Substitutions in an antibody Fv against a cysteine methyltransferase

Target, a cysteine methyltransferase from the Terrabacteria group: MTFDEAVYSYLLTVPKGRVVTYGMIALAIGHPRAARRVGSALHRNPRPGEIPCHRVVNREGRLAPAFAFGGQRVQADLLLSEGVPSSERDGLLFVDLNEYLWRP

Starting Fv: VH: EVQLVESGGGLVQPGGSLRLSCAASGFTFDSAYVHWVRKAPGKGLEWVARILIGFGLARYADSVKGRFTISADTSKNTAYLQMNSLRAEDTAVYYCSRTTKTISSAMAYWGQGTLVTVSS VL: DIQMTQSPSSLSASVGDRVTITCRASQDVQSWLAWYQEKPGKAPKLLIYSASKLQSGVPSRFSGSRSGTDFTLTISSLQPEDFATYYCQQSSILSDTFGQGTKVEIK

Predicted structure:
């Protein structure tokens, strides 16, 4: 199983209405220091819409300004359709992790 | 070259239905918004609907909710607008338009439009 | 729905003039605002996105700015080909809304 495949396999377990962080994925797949590499794997997502890369935020709940499928606005649209609102601070979008963080 | 070509416009009676098509070429039909925008006689541009290609997420203007349905068939590089329960005020030139992967908030590409006339 | 109030509805100007068109949003739309040019018989053309960013291939005489919910399109030196109707468009997460349009006529 490649690094990317491990990332995608983990993401398929994250339910609608919840988010996870890059670091949580990295830890769960056995590469706890590879959060940036998780970001690269999400950028290469071969099945957007099936593999829910839009459910991944940073440790502060920040959406990805460079979200590969149309930037943070597209990510926010997808999250809102799943009941996860975002709020704006200084041109960036954030999810409330206290409410929406997935803890399997 | 990215091109969008609308079709399916015509004359229809009030209460009738039409299906518009937006055929795309010069790009893979993925990860972008496709919009329908209309321009009624003597009026400005009015946003109608959008769909996020690849994800299928659709949103509608209040004026068309429940009557219009936007969809896409990625195997045919085509988006559709199914218009039901048509009214005289739906008479307009209908454009399809598209964002890019990097500019999701603005419609970079436009078709030439197709005329829909709703009249008895 | 977010209301976009565009002004003026029309104006006349001479070649070389500085032209300013404004749009006001009824609520915060952040910087998710675009400007379009429409000429008779042709589809709209994107000029400015994200409030102030110039679309590829658009002359540098066009510029956009934002102050809160107020947005401005400026043409620094009007050219004969700039005779057109201009629209602002907000692109919030839930919807998109156009302003009413501003017709620019060349004297």
């Amino acid at each position: 199983m490649t690094f990317d495949e491990a990332v995608y396999s983990y993401l398929l377990t994250v339910p609608k209405g919840r988010v996870v962080t890059y670091g949580m994925i990295a830890l769960a797949i056995g590469h706890p220091r590879a959060a940036r590499r998780v970001g690269s794997a999400l950028h290469r997502n071969p099945r957007p819409g099936e593999i829910p890369c839009h459910r991944v935020v940073n440790r502060e709940g920040r959406l990805a300004p460079a979200f590969a499928f149309g930037g943070q606005r597209v990510q926010a649209d997808l999250l809102l359709s799943e009941g996860v609102p975002s709020s704006e601070r200084d041109g960036l979008l954030f999810v409330d992790l206290n409410e929406y963080l997935w803890r399997p | 070259e990215v091109q969008l070509v609308e079709s399916g416009g015509g004359l229809v009676q009030p209460g009738g239905s039409l299906r518009l098509s937006c055929a795309a070429s010069g790009f893979t039909f993925d990860s972008a918004y496709v919009h329908w925008v209309r321009k009624a006689p003597g009026k400005g541009l009015e946003w109608v609907a959008r769909i996020l290609i690849g994800f299928g997420l659709a949103r509608y203007a209040d004026s068309v909710k429940g009557r219009f349905t936007i969809s896409a068939d990625t195997s045919k590089n085509t988006a559709y607008l199914q218009m039901n329960s048509l009214r005289a005020e739906d008479t307009a030139v209908y454009y399809c338009s598209r964002t890019t992967k990097t500019i999701s908030s603005a419609m970079a590409y436009w078709g030439q439009g197709t005329l829909v006339t709703v009249s008895s | 729905d977010i209301q976009m109030t565009q002004s003026p509805s029309s104006l006349s100007a001479s070649v070389g003039d500085r032209v300013t068109i404004t749009c006001r949003a009824s609520q915060d739309v952040q910087s998710w605002l675009a400007w379009y040019q429409e000429k008779p018989g042709k589809a709209p053309k994107l000029l400015i996105y994200s409030a102030s960013k110039l679309q590829s291939g658009v002359p540098s005489r066009f510029s956009g700015s934002r102050s809160g919910t107020d947005f401005t399109l400026t043409i620094s030196s009007l050219q004969p080909e700039d005779f057109a109707t201009y629209y602002c468009q907000q692109s919030s997460i839930l919807s998109d809304t156009f302003g009413q349009g501003t017709k620019v006529e060349i004297k």

The site centred on a target helix bearing R73, V74, A76, D77, L78, L80 and S81, flanked by loop residues P48, G49, F69 and G70 and strand residues E88 and L93. VH covered the loops and much of the helix, surrounding target D77 with its own Y33, R50 and R59. VL met the helix around R73 and L80 and reached the strands.

Antibody residues are marked VH or VL and numbered sequentially along each chain. All structures and outcomes here were computed, and none was verified by measurement. Each design was built on, and compared with, the best one so far, called the template.

VH K101P, in CDR-H3, was predicted to bind about as well as the starting Fv. The lysine had only grazed target A68 and G70, and the proline just brushed G70. With so little contact, removing a charge and stiffening the backbone apparently mattered little. The starting Fv remained the template.

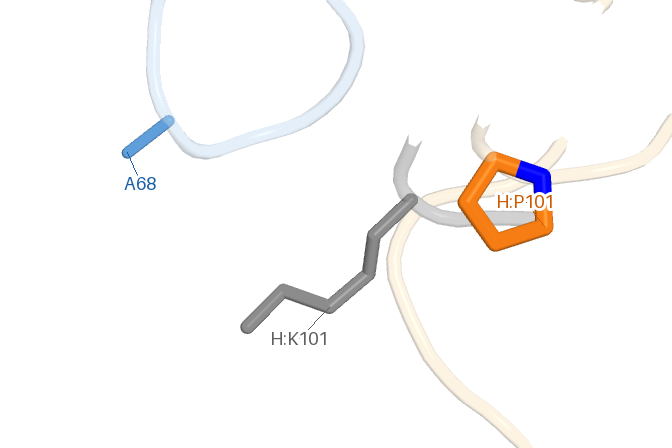
VH K101P beside target A68, with the old side chain in gray, the new one in orange and the target in blue. Only one of the repeated predictions is pictured each time, with dashes for its possible hydrogen bonds; some don't hold up in repeat predictions, and the text doesn't count them.

VH L57R, in CDR-H2, was predicted to bind far worse. The leucine had rested against target D77, L78 and S81, whereas the arginine design could not be placed reliably on the target. A long, charged side chain probably fitted poorly against this stretch of helix, even with an aspartate nearby. The leucine stayed.

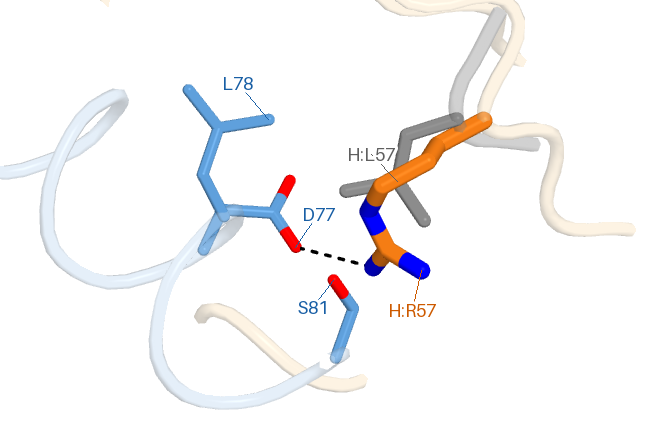
VH L57R with target D77, L78 and S81.

With VL Q30R, in CDR-L1, predicted binding improved. The glutamine had lain against target E88, and the arginine kept that contact while adding a salt bridge to it. Elsewhere, VH S104 lost a hydrogen bond to the backbone of target G70. Either the charge or a better fit against E88 could have helped, and this design alone could not separate them. It became the template.

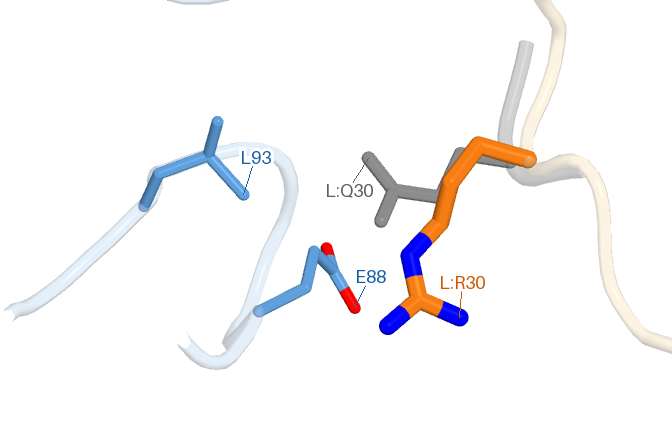
VL Q30R near target E88 and L93.

VL R30L, at the same position, left predicted binding about the same. Leucine still lay against target E88 but could not form the salt bridge. This suggested that the charge pair was dispensable, and that contact through a hydrocarbon stretch, which both leucine and arginine offer, might be enough. The template kept the arginine.

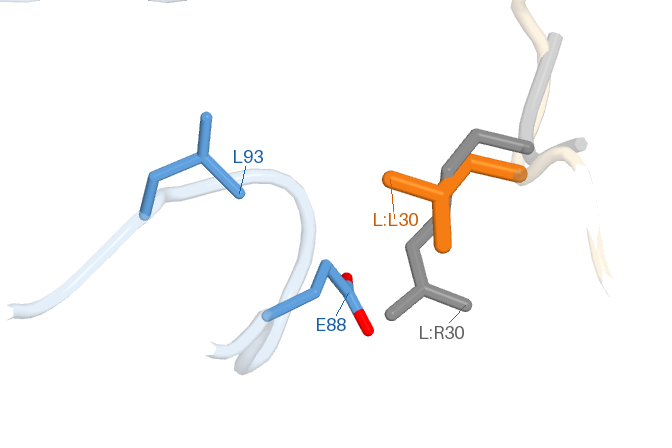
VL R30L near target E88 and L93.

The design carrying VH S104Y, in CDR-H3, was predicted to bind worse. The serine had hydrogen-bonded to target R73 through both backbone and side chain. Tyrosine gave up those bonds and leaned on target G70 and V74, while VH Y33 gained a hydrogen bond to R73. The large ring may have been awkward to accommodate so near the helix, and it was not kept.

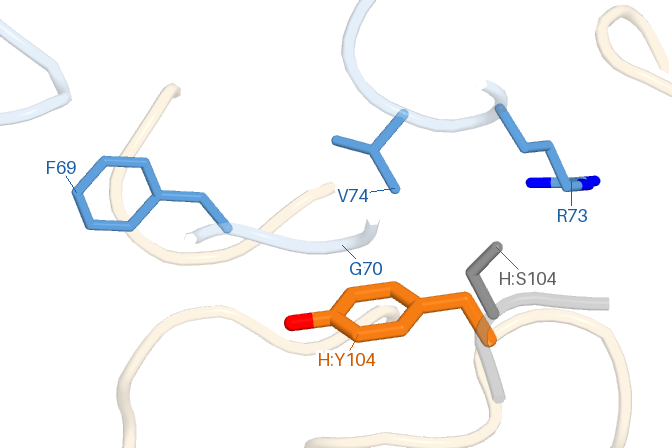
VH S104Y among target F69, G70, R73 and V74.

VH S31Y, in CDR-H1, gave a design predicted to bind better. Serine had touched only target F69, while tyrosine reached P48 as well. Proline and phenylalanine both offer nonpolar surfaces that suit an aromatic ring, so fuller coverage of this patch was a plausible reason for the gain. The tyrosine joined VL R30 in the template.

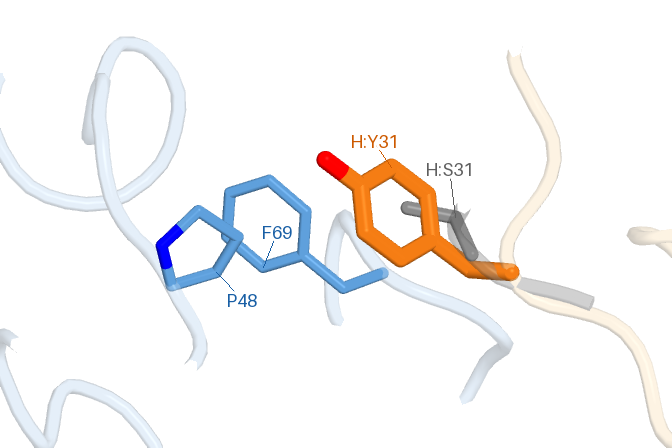
VH S31Y with target P48 and F69.

Predicted binding worsened with VH R59L, in CDR-H2. The arginine had formed a salt bridge with target D77, and the leucine found no lasting contact. Other contacts shifted too: target V74 exchanged VH Y33 for VH F55, and target R73 lost hydrogen bonds with VH S104 and VL S91 while gaining one with VH S105. Losing the charge pair was the simplest explanation, though the rearrangement may have contributed. The arginine was retained.

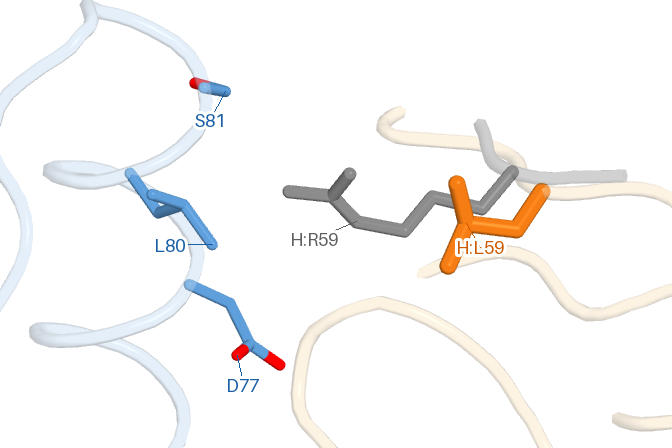
VH R59L with target D77, L80 and S81.

VL S91T, in CDR-L3, made no appreciable difference to predicted binding. Threonine kept the hydrogen bond from its backbone to target R73 but lacked the one made by the serine side chain. Meanwhile VL D96 gained a salt bridge with R73, and VL R30 a hydrogen bond to the backbone of target S86. These changes may have balanced out, and the template was unchanged.

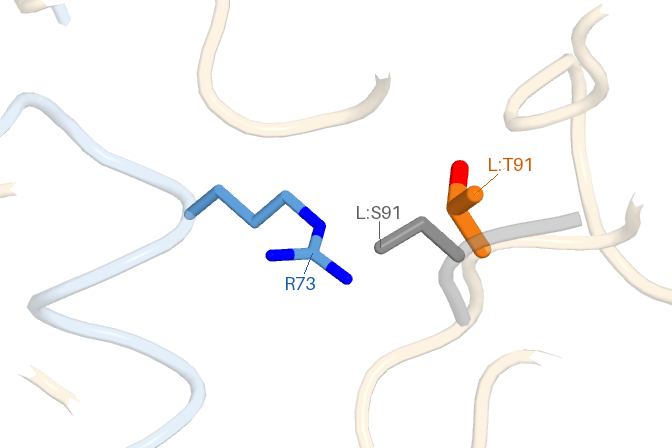
VL S91T beside target R73.

The VH S104I design was predicted to bind much like the template. The serine's backbone hydrogen bond to target R73 gave way to packing against R73 and V74. Since isoleucine and tyrosine both lost that bond, its loss alone was unlikely to explain the tyrosine result. The smaller isoleucine perhaps compensated by fitting against R73 in a way the ring did not. Serine remained in place.

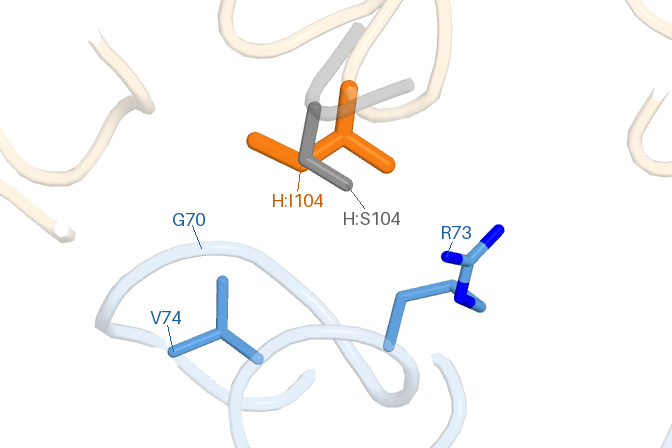
VH S104I among target G70, R73 and V74.

VH Y31H and VH L57M, made together, were predicted to bind far worse. Histidine still touched target P48 and F69, and methionine still touched target D77, L78 and S81, so the contacts did not explain the drop. Histidine is smaller and more polar than tyrosine, and methionine more flexible than leucine, but neither substitution could be blamed individually. Both were discarded.

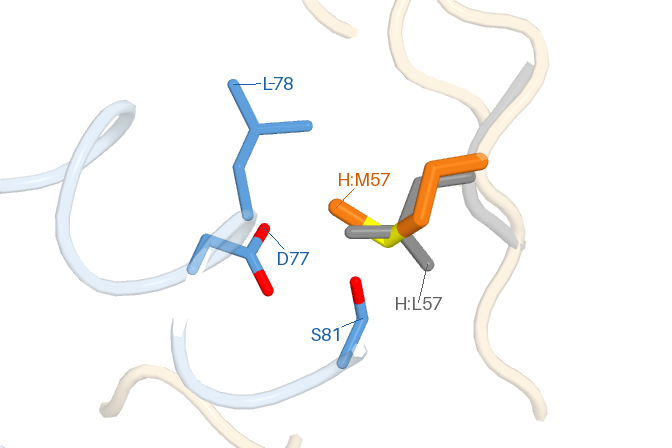
VH L57M with target D77, L78 and S81.

VH Y31F was predicted to bind neither better nor worse. Phenylalanine covered target P48 and F69 as tyrosine had, which suggested that the earlier gain over serine came from the ring and owed little to the hydroxyl. The template kept its tyrosine.

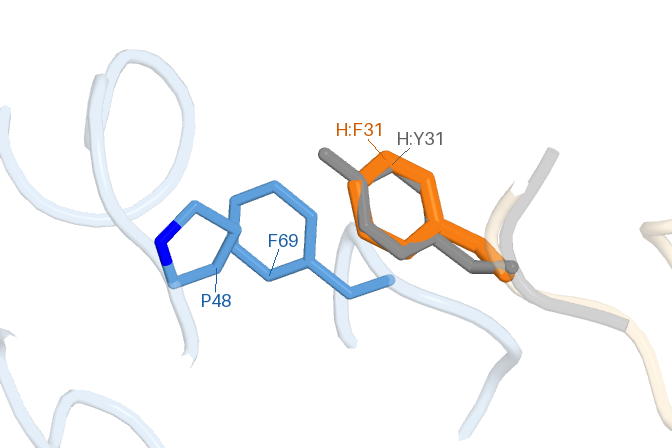
VH Y31F with target P48 and F69.

The same exchange nearby in CDR-H1, VH Y33F, was predicted to bind far worse and was dropped. This tyrosine had sat against target V74 and hydrogen-bonded to target D77. With phenylalanine, no dependable binding arrangement emerged, so there were no new contacts to read. Because the two side chains differ only by a hydroxyl, its bond to D77 was probably an anchor for the interface.

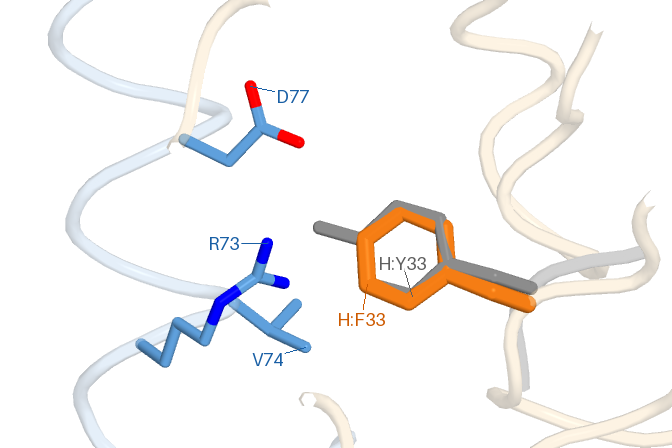
VH Y33F with target R73, V74 and D77.

VH S105D, in CDR-H3, was predicted to bind better and entered the template. Both serine and aspartate lay against target R73, and VL S91 lost its side-chain hydrogen bond to that residue, so the contacts showed no obvious gain. No new salt bridge appeared. A negative charge may nevertheless have been favorable beside R73, which also sat close to the positive VH R50.

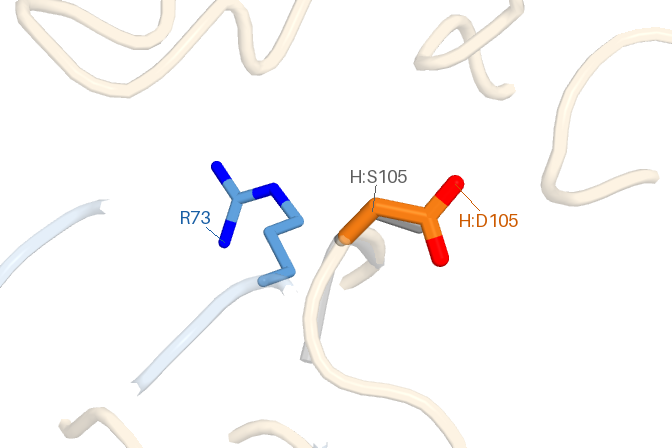
VH S105D beside target R73.

With VL W32Y, in CDR-L1, predicted binding held roughly level. Tryptophan had spanned target R73 and L93, whereas the smaller tyrosine reached only R73. VL R30 picked up contact with target L93, possibly making up the difference. The tryptophan stayed.

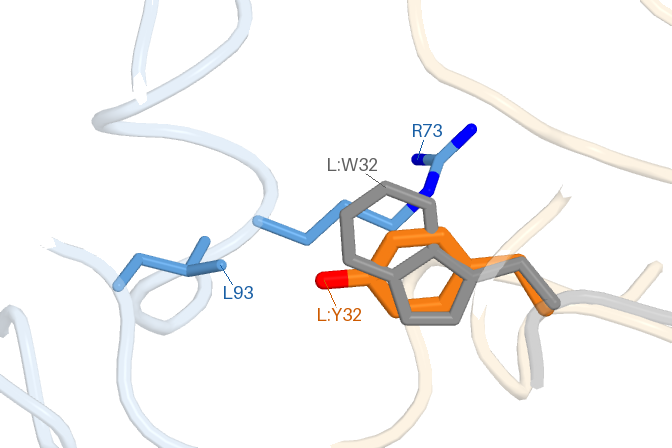
VL W32Y with target R73 and L93.

Combining VH K101P with VL I93L produced a design predicted to bind better, and both were carried forward. The proline again only skimmed target G70. In CDR-L3, leucine kept the isoleucine's contacts with target A76, D77 and L80 and also reached R73. Elsewhere, VH R59 lost its hydrogen bond to the backbone of D77. Leucine branches farther from the backbone and may have fitted the helix more closely. The proline had been neutral on an earlier template, but the leucine was never tried alone, so the gain belonged to the pair.

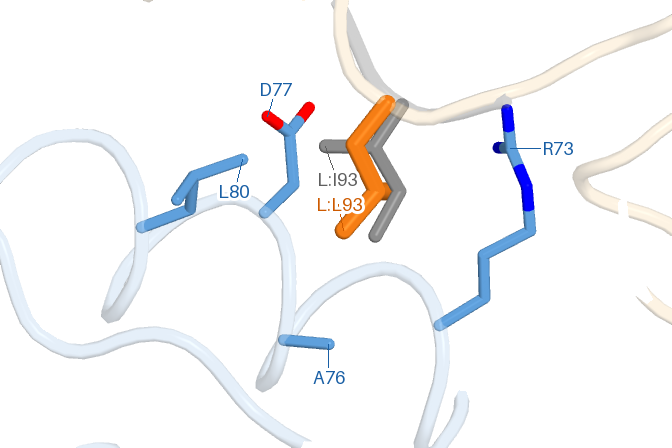
VL I93L with target R73, A76, D77 and L80.

That design was the best overall, carrying VH S31Y, K101P and S105D together with VL Q30R and I93L. It was predicted to bind far better than the starting Fv, and its interface was modelled with confidence.

Final Fv: VH: EVQLVESGGGLVQPGGSLRLSCAASGFTFDYAYVHWVRKAPGKGLEWVARILIGFGLARYADSVKGRFTISADTSKNTAYLQMNSLRAEDTAVYYCSRTTPTISDAMAYWGQGTLVTVSS VL: DIQMTQSPSSLSASVGDRVTITCRASQDVRSWLAWYQEKPGKAPKLLIYSASKLQSGVPSRFSGSRSGTDFTLTISSLQPEDFATYYCQQSSLLSDTFGQGTKVEIK

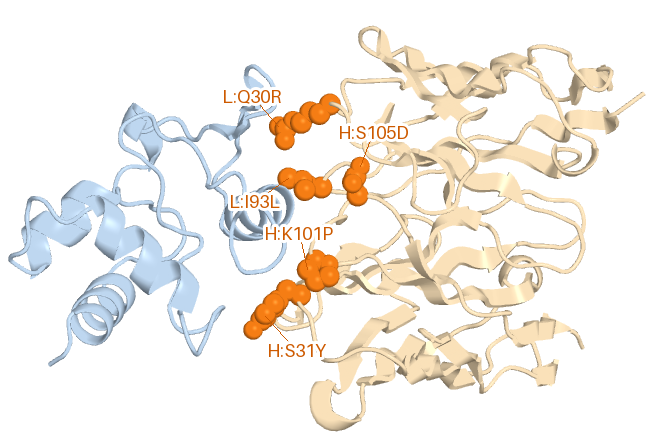
The whole final complex, with the target in pale blue, the Fv in pale orange and the side chains that differ from the start as orange spheres.

Against this target, the predictions favored polar partners for D77, set within nonpolar contacts along the helix. VH Y33 supplied a hydroxyl, and VH R59 and the unvaried VH R50 supplied positive charges. Leucine suited VH 57 and, alongside VH P101, VL 93. The target's P48 and F69 patch favored a tyrosine or phenylalanine ring at VH 31, while aspartate at VH 105 was preferred to serine beside target R73. At VL 30, facing target E88, arginine and leucine served about equally. VH L52, VH F55 and VL L94 added nonpolar contacts but were never varied.

There was room for threonine at VL 91, tyrosine at VL 32 and isoleucine at VH 104. The predictions argued against removing the hydroxyl of VH Y33, replacing VH R59 with leucine, placing arginine at VH 57 or tyrosine at VH 104, and pairing histidine at VH 31 with methionine at VH 57.